# Minibinder variants against Immunity protein 22

Target, Immunity protein 22 from Bacillus: MNEKVTVWIGNFESNDELENYTNIKYTEDGDSIPSIFERNFDLGYYDRDLVEKKWTGQTSVNNIQDLLQSFSFSDQFSEQFDNINLKKEFNTVILVYNFEYDARKTRITYKNNELECIGVAQYTVIVDDRW

Starting binder: MIEILESIGKIVYADYRLRKGIVENREEGGLGPASPEAVARLEAVKKLFEALKKAYREEKAKAQ

Here is the predicted structure of the unmutated complex.
Amino acid sequence: MNEKVTVWIGNFESNDELENYTNIKYTEDGDSIPSIFERNFDLGYYDRDLVEKKWTGQTSVNNIQDLLQSFSFSDQFSEQFDNINLKKEFNTVILVYNFEYDARKTRITYKNNELECIGVAQYTVIVDDRW
Amino acid sequence: MIEILESIGKIVYADYRLRKGIVENREEGGLGPASPEAVARLEAVKKLFEALKKAYREEKAKAQ
């Protein structure tokens, strides 16, 4: 099954800052309050269970393939970003599976943190004959 | 009927595998455990997939 994944990379001062940026809260009536991430990029509907995010710790990397390593299907889509030459080091990735962001906003700075959408890639969930 | 069950079953199985991968990768990726709600949704999709798989196999056997 061919699907879309949207990729953001960035720099956050800590994992707590990343968690606060992506945290979704609820009112007493059960309505969700959009995360800062959702508001900054004006995201439409996406499945909040299909998000992977990672803060690499105090060590940043300057290679896109190293940055995208260890995410669930990254072996299928990471090469689609081979043409991206990182101009600096990054310590943060956010992935939203089954979501195609229309790039309304490419880059956002929030306090001392930054995040940039680098594109939409395709990935495949292999459904073998034994399904 | 068989073609519809196969098409829907493969879609639900793909969704199951995606959610399973994300939940399991949280431990290996150092992301902490998945929320109880995400685990519950994964289990619900698994049950739906298993039901569709059973229905497909029964219909395929009848068509023999």

All structures and binding outcomes here were computed, not measured, and reflect a prediction model's judgement of the interface.

## Trial 1: E6→R

In the E6→R variant, the predicted interaction with the target was preserved. On the binder's first helix, E6 had only grazed target W131. Arginine lay against that tryptophan, but binder K10 and Y13 lost touch with it, so gain and loss may have cancelled. The starting design remained the current lead.

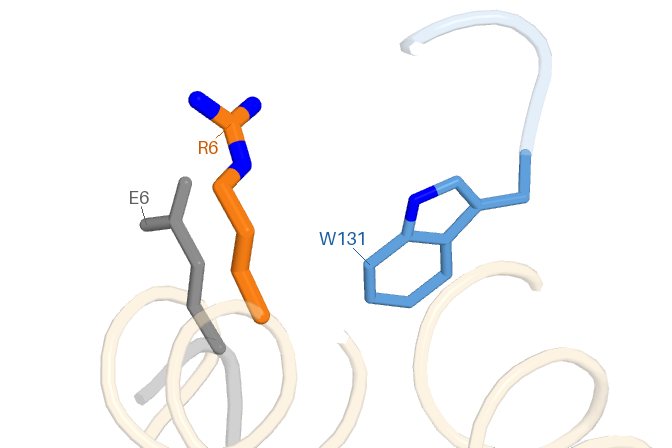
E6→R beside target W131, with the old side chain in gray, the new one in orange and the target in blue. The close-ups each come from a single predicted structure, whose polar contacts are dashed; a bond that most other predictions lack is treated as absent in the text.

## Trial 2: G21→R

The takeaway for G21→R was that predicted binding improved. This first-helix glycine had offered only a backbone hydrogen bond to target S72. Arginine kept the bond and rested against target S72 and F73, probably covering surface that glycine, with no side chain, left bare. The substitution was carried forward.

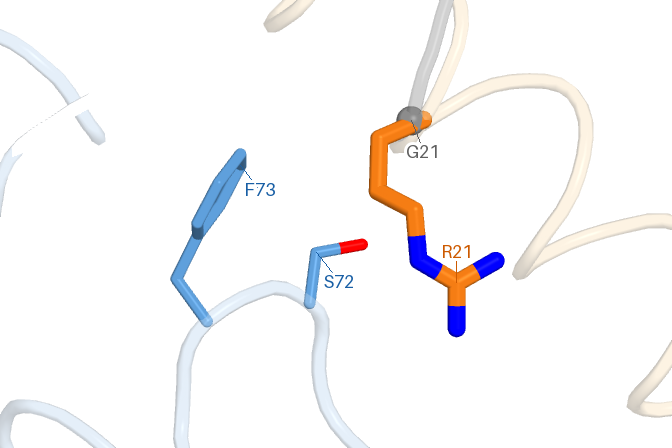
G21→R with target S72 and F73.

## Trial 3: R19→K

The R19→K variant was predicted to be as good a binder as the current lead. From the first helix, R19 had formed salt bridges with target D47 and D49. Lysine still paired with D47 and touched target D49 and L50, although binder D15 now sat near the like-charged D47. Keeping the positive charge may have been enough. The current lead retained R19.

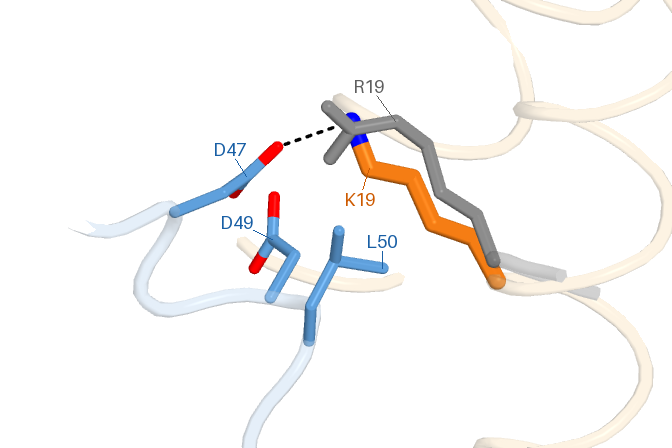
R19→K with target D47, D49 and L50.

## Trial 4: E6→F, R21→G and Y56→F

With E6→F, R21→G and Y56→F together, the modelled interaction was weakened. Binder F6 reached target D129 and W131, and F56, on the second helix, met W131 as tyrosine had. Binder Y13 lost W131, however, and G21 gave up the side-chain contact with target S72 and F73. Given trial 2, the return to glycine probably contributed. None of these substitutions was kept.

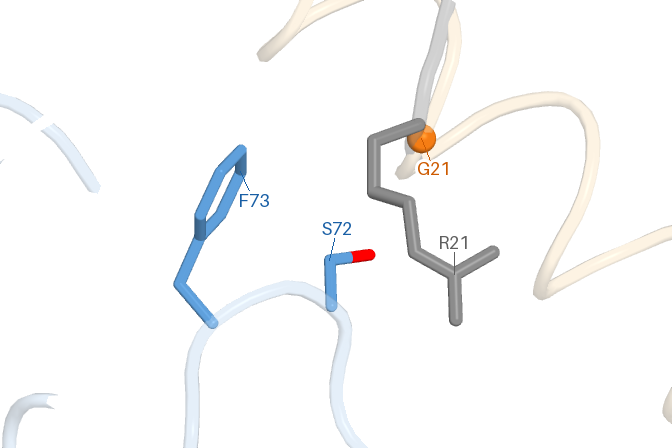
R21→G with target S72 and F73.

## Trial 5: I22→T

For I22→T, predicted binding deteriorated. In the first helix, I22 had nestled against target L50, E52 and Y97. The smaller, more polar threonine reached only Y97, and binder N25 lost its hydrogen bond to target E52. The site appeared to need more nonpolar bulk than threonine supplied, and I22 stayed.

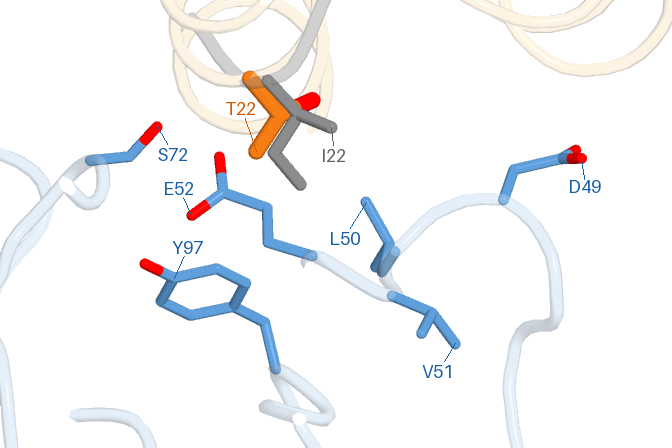
I22→T with target L50, E52, Y97 and their neighbors.

## Trial 6: E6→F, I22→K and A38→N

The variant combining E6→F, I22→K and A38→N was predicted to be a far worse binder than the current lead. It could not be placed reliably on the target, so no new contacts could be read. A charged lysine where I22 had met target L50 and Y97 was a plausible cause. It could not be separated from the changes at binder position 6 or at second-helix A38, which had skimmed target D49. The variant was dropped.

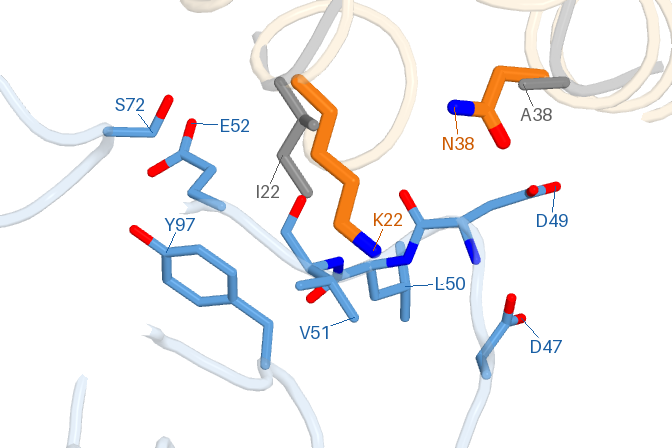
I22→K and A38→N laid onto the earlier design's pose, with target residues including D49, L50, E52 and Y97.

## Trial 7: K53→F

In the K53→F variant, the predicted interaction was strengthened. On the second helix, K53 had touched target W131 and hydrogen-bonded to its backbone. Phenylalanine gave up that bond but lay against both target R130 and W131, whose flat side-chain groups may suit an aromatic ring. Binder Y13 also reached R130, and binder R17 gained a salt bridge to target D129. This became the current lead.

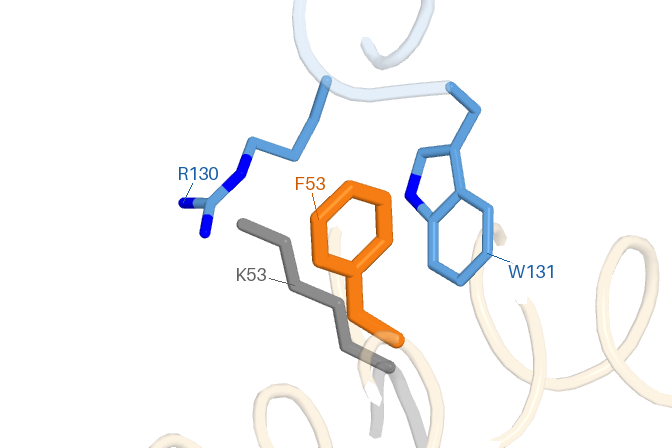
K53→F with target R130 and W131.

## Trial 8: E6→M

The takeaway for E6→M was that computed binding held steady. Methionine made fuller contact with target W131 than glutamate had, while the salt bridge from binder R17 to target D129 disappeared, possibly offsetting any benefit. The substitution was not adopted.

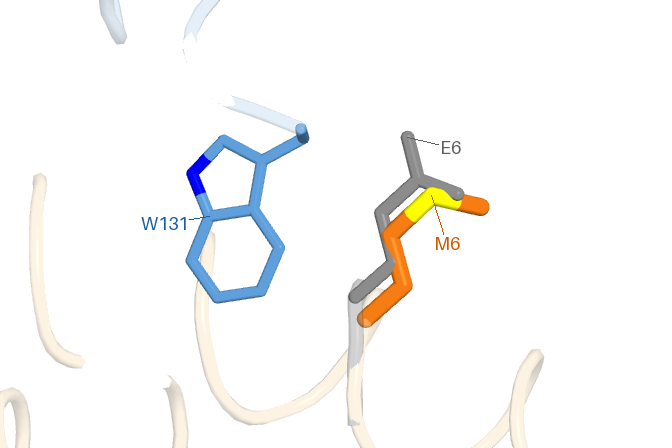
E6→M with target W131.

## Trial 9: Y13→E, I22→L and E37→S

The variant carrying Y13→E, I22→L and E37→S was predicted to be a better binder than the current lead. First-helix Y13 had leaned on target V127 and R130. Glutamate kept V127 and hydrogen-bonded to target W131 and the backbone of target D128, despite that residue's like charge. L22 had the same partners as isoleucine, and second-helix S37 hydrogen-bonded to target D49, whereas E37 had made no lasting contact.

Elsewhere, binder N25 gained a hydrogen bond to target S72, while binder R17 let go of target V125 and I126. The new polar contacts may have outweighed the losses, but no single substitution could be credited. All three were carried forward.

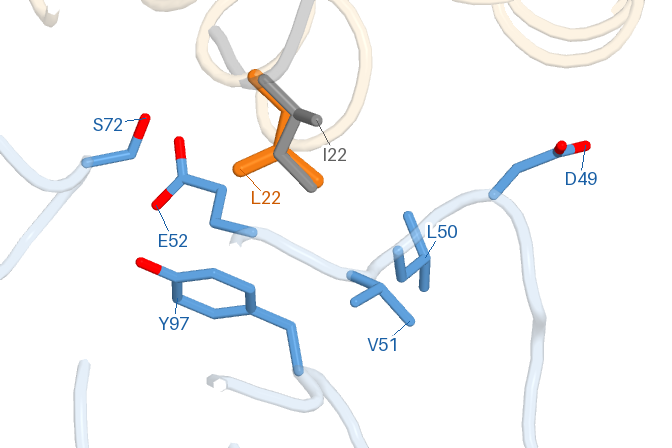
I22→L with target L50, E52, S72, Y97 and their neighbors.

## Trial 10: K10→I

In the K10→I variant, the modelled interaction was preserved. Isoleucine touched target W131 from the first helix just as lysine had, suggesting that this contact did not depend on a charge. The current lead was unchanged.

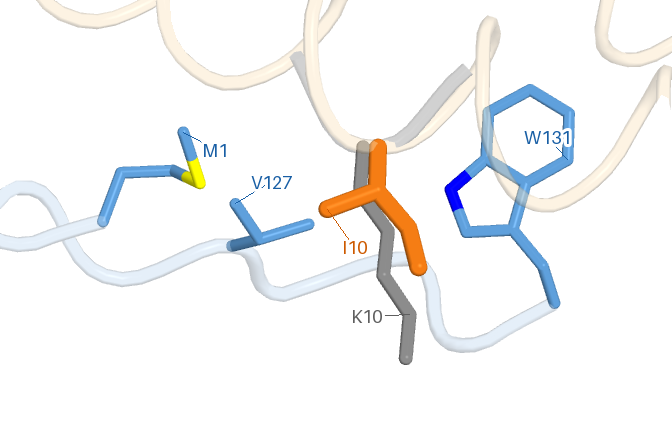
K10→I with target M1, V127 and W131.

## Trial 11: K10→R and R26→A

For K10→R with R26→A, predicted binding improved. R10 kept lysine's contact with target W131, hydrogen-bonded to its backbone and reached target V127. Late in the first helix, R26 had only brushed target V51, and alanine made no stable contact. Salt bridges also formed from binder E13 to target R130 and from binder R17 to target D128. Arginine's longer reach at position 10 may have helped, though neither substitution was tested alone. Both entered the current lead.

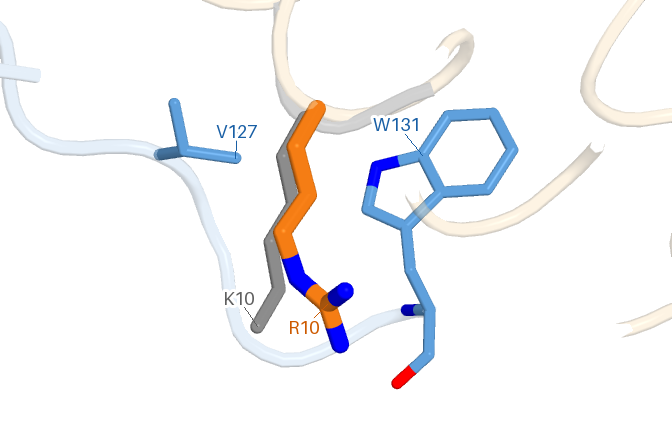
K10→R with target V127 and W131.

## Trial 12: L22→Y

The L22→Y variant was modelled as a worse binder than the current lead. Tyrosine spread along target D49, L50, V51 and E52 and hydrogen-bonded to the V51 backbone. Unlike leucine, it missed target Y97, and binder L18 lost Y97 too. The ring was probably too large to sit where leucine had, and L22 was retained.

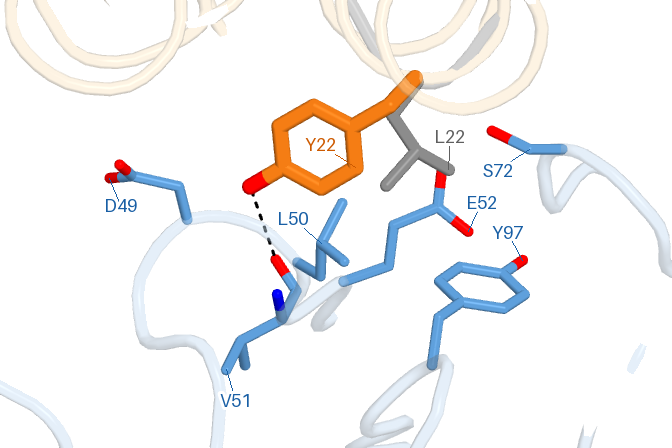
L22→Y with target D49, L50, V51, E52, S72 and Y97.

## Trial 13: E6→G

In the E6→G variant, the predicted interaction was preserved. E6 had by now settled against target W131, and glycine left only a glancing contact. Together with the arginine and methionine results, this suggested that the side chain mattered little. The current lead kept E6.

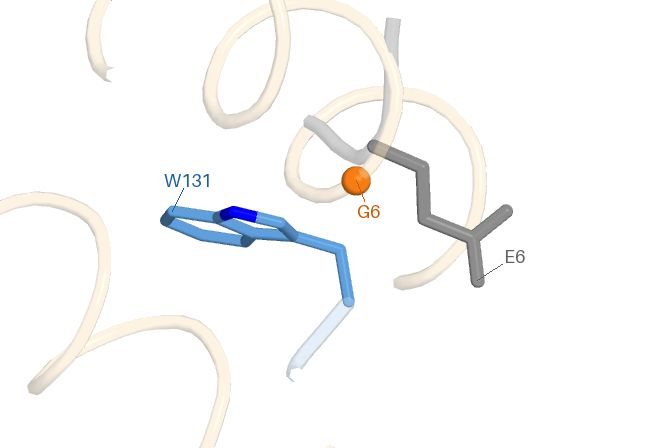
E6→G with target W131.

## Trial 14: I11→M, L18→F and R19→H

The takeaway for I11→M, L18→F and R19→H, all in the first helix, was that computed binding deteriorated. Binder M11, like isoleucine, hardly reached target M1. F18 kept leucine's contacts with target L50, F73, Y97 and Y123 and added V125, but binder A14 and L22 lost target M1 and Y97, respectively. H19 lacked arginine's salt bridge to target D47, although binder R41 gained one to target D49. Crowding by the ring or the lost charge could have been responsible. The set was discarded.

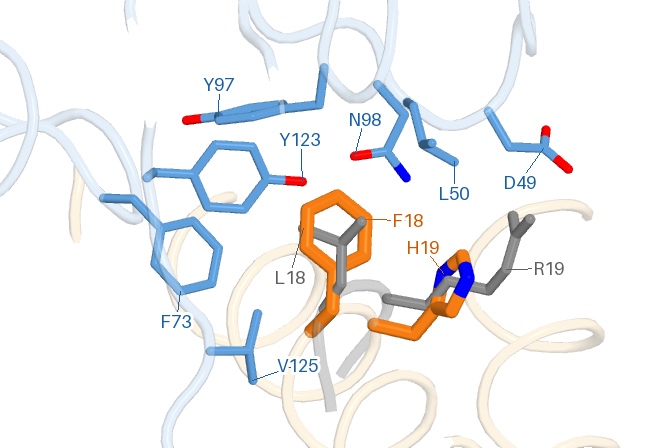
L18→F and R19→H with target residues including L50, F73, Y97, Y123 and V125.

## Trial 15: R21→K, A51→S and F53→K

The variant with R21→K, A51→S and F53→K was expected to bind as well as the current lead. K21 still covered target S72 and F73, and second-helix position 51 had no persistent contact either way. K53 kept target W131 and traded target R130 for a salt bridge to target D129, while binder R10 lost target V127 and its bond to the W131 backbone. The new salt bridge may have made up for removing the ring favored in trial 7, but the effects could not be separated. The current lead stood.

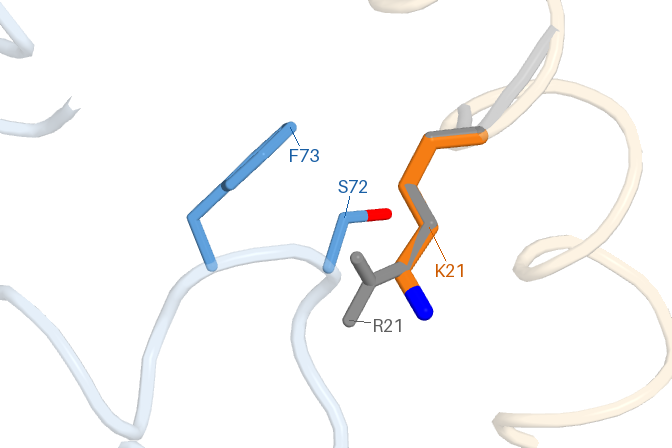
R21→K with target S72 and F73.

## Trial 16: R17→K

In the R17→K variant, the computed interaction was preserved. At this first-helix position, both residues formed a salt bridge with target D128 and sat near the like-charged target R130. Lysine added a hydrogen bond to the backbone of target I126 without evident benefit, and R17 stayed.

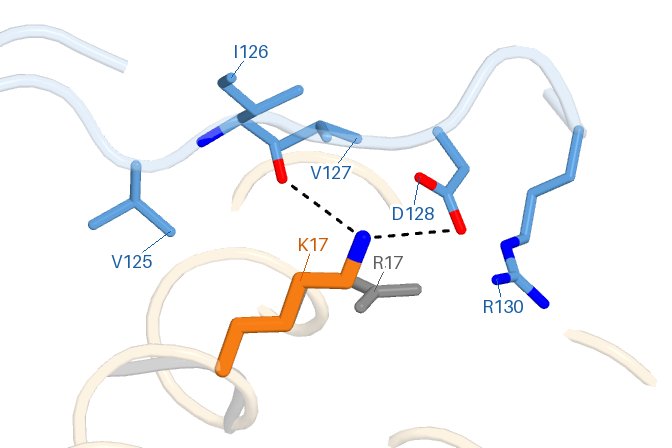
R17→K with target V125, I126, V127, D128 and R130.

## Trial 17: E6→R and G9→E

For E6→R with G9→E, predicted binding deteriorated. R6 touched target W131 as glutamate had, and E9, a helical turn along, pressed against the tryptophan that glycine had only grazed. Binder R10 lost both its packing and its hydrogen bond with W131. Since E6→R alone had been neutral in an earlier background, E9 may have displaced R10, though R6 could have shared in that. Neither substitution was kept.

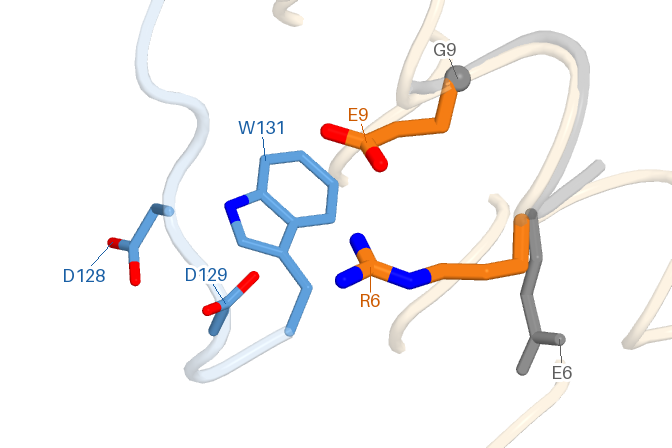
E6→R and G9→E with target D128, D129 and W131.

## The resulting design and the target's preferences

The best design overall came from trial 11 and was predicted to bind far better than the start. It carried K10→R, Y13→E, G21→R, I22→L, R26→A, E37→S and K53→F, and its interface was modelled with confidence.

Final binder: MIEILESIGRIVEADYRLRKRLVENAEEGGLGPASPSAVARLEAVKKLFEALFKAYREEKAKAQ

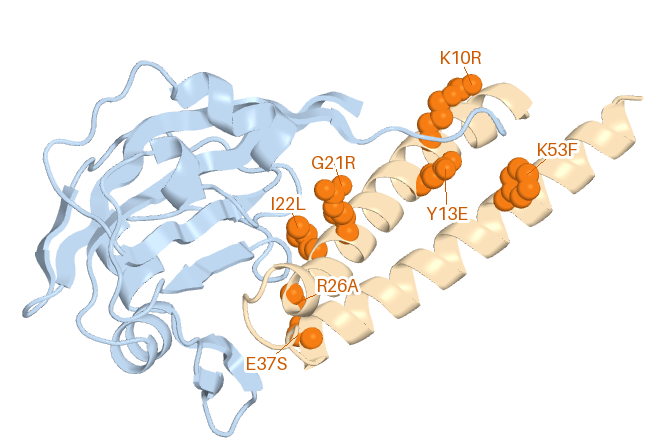
The final complex, with the target in pale blue, the binder in pale orange and side chains that differ from the start as orange spheres.

The predictions favored medium-sized aliphatic side chains at binder positions 18 and 22, against the hydrophobic patch of target L50, F73, Y97 and Y123. Leucine or isoleucine suited position 22, while threonine and tyrosine did not. Position 21 did better with a long side chain over target S72 and F73 than with glycine. The target's acidic D47 and D49 were met by arginine or lysine at binder position 19, supported by binder S37 and R41.

Around the target's tail, from V127 to W131, the favored arrangement combined the binder's aromatic F49, F53 and Y56 with hydrogen bonds from its R10 and E13 and a positive residue at position 17. Binder position 6 tolerated very different single substitutions.

The predictions also argued for caution with K22, F18, H19 and E9 in the binder, although each was seen only within a losing combination. Added contacts tended not to help when they cost neighboring binder residues their hold on target Y97 or W131.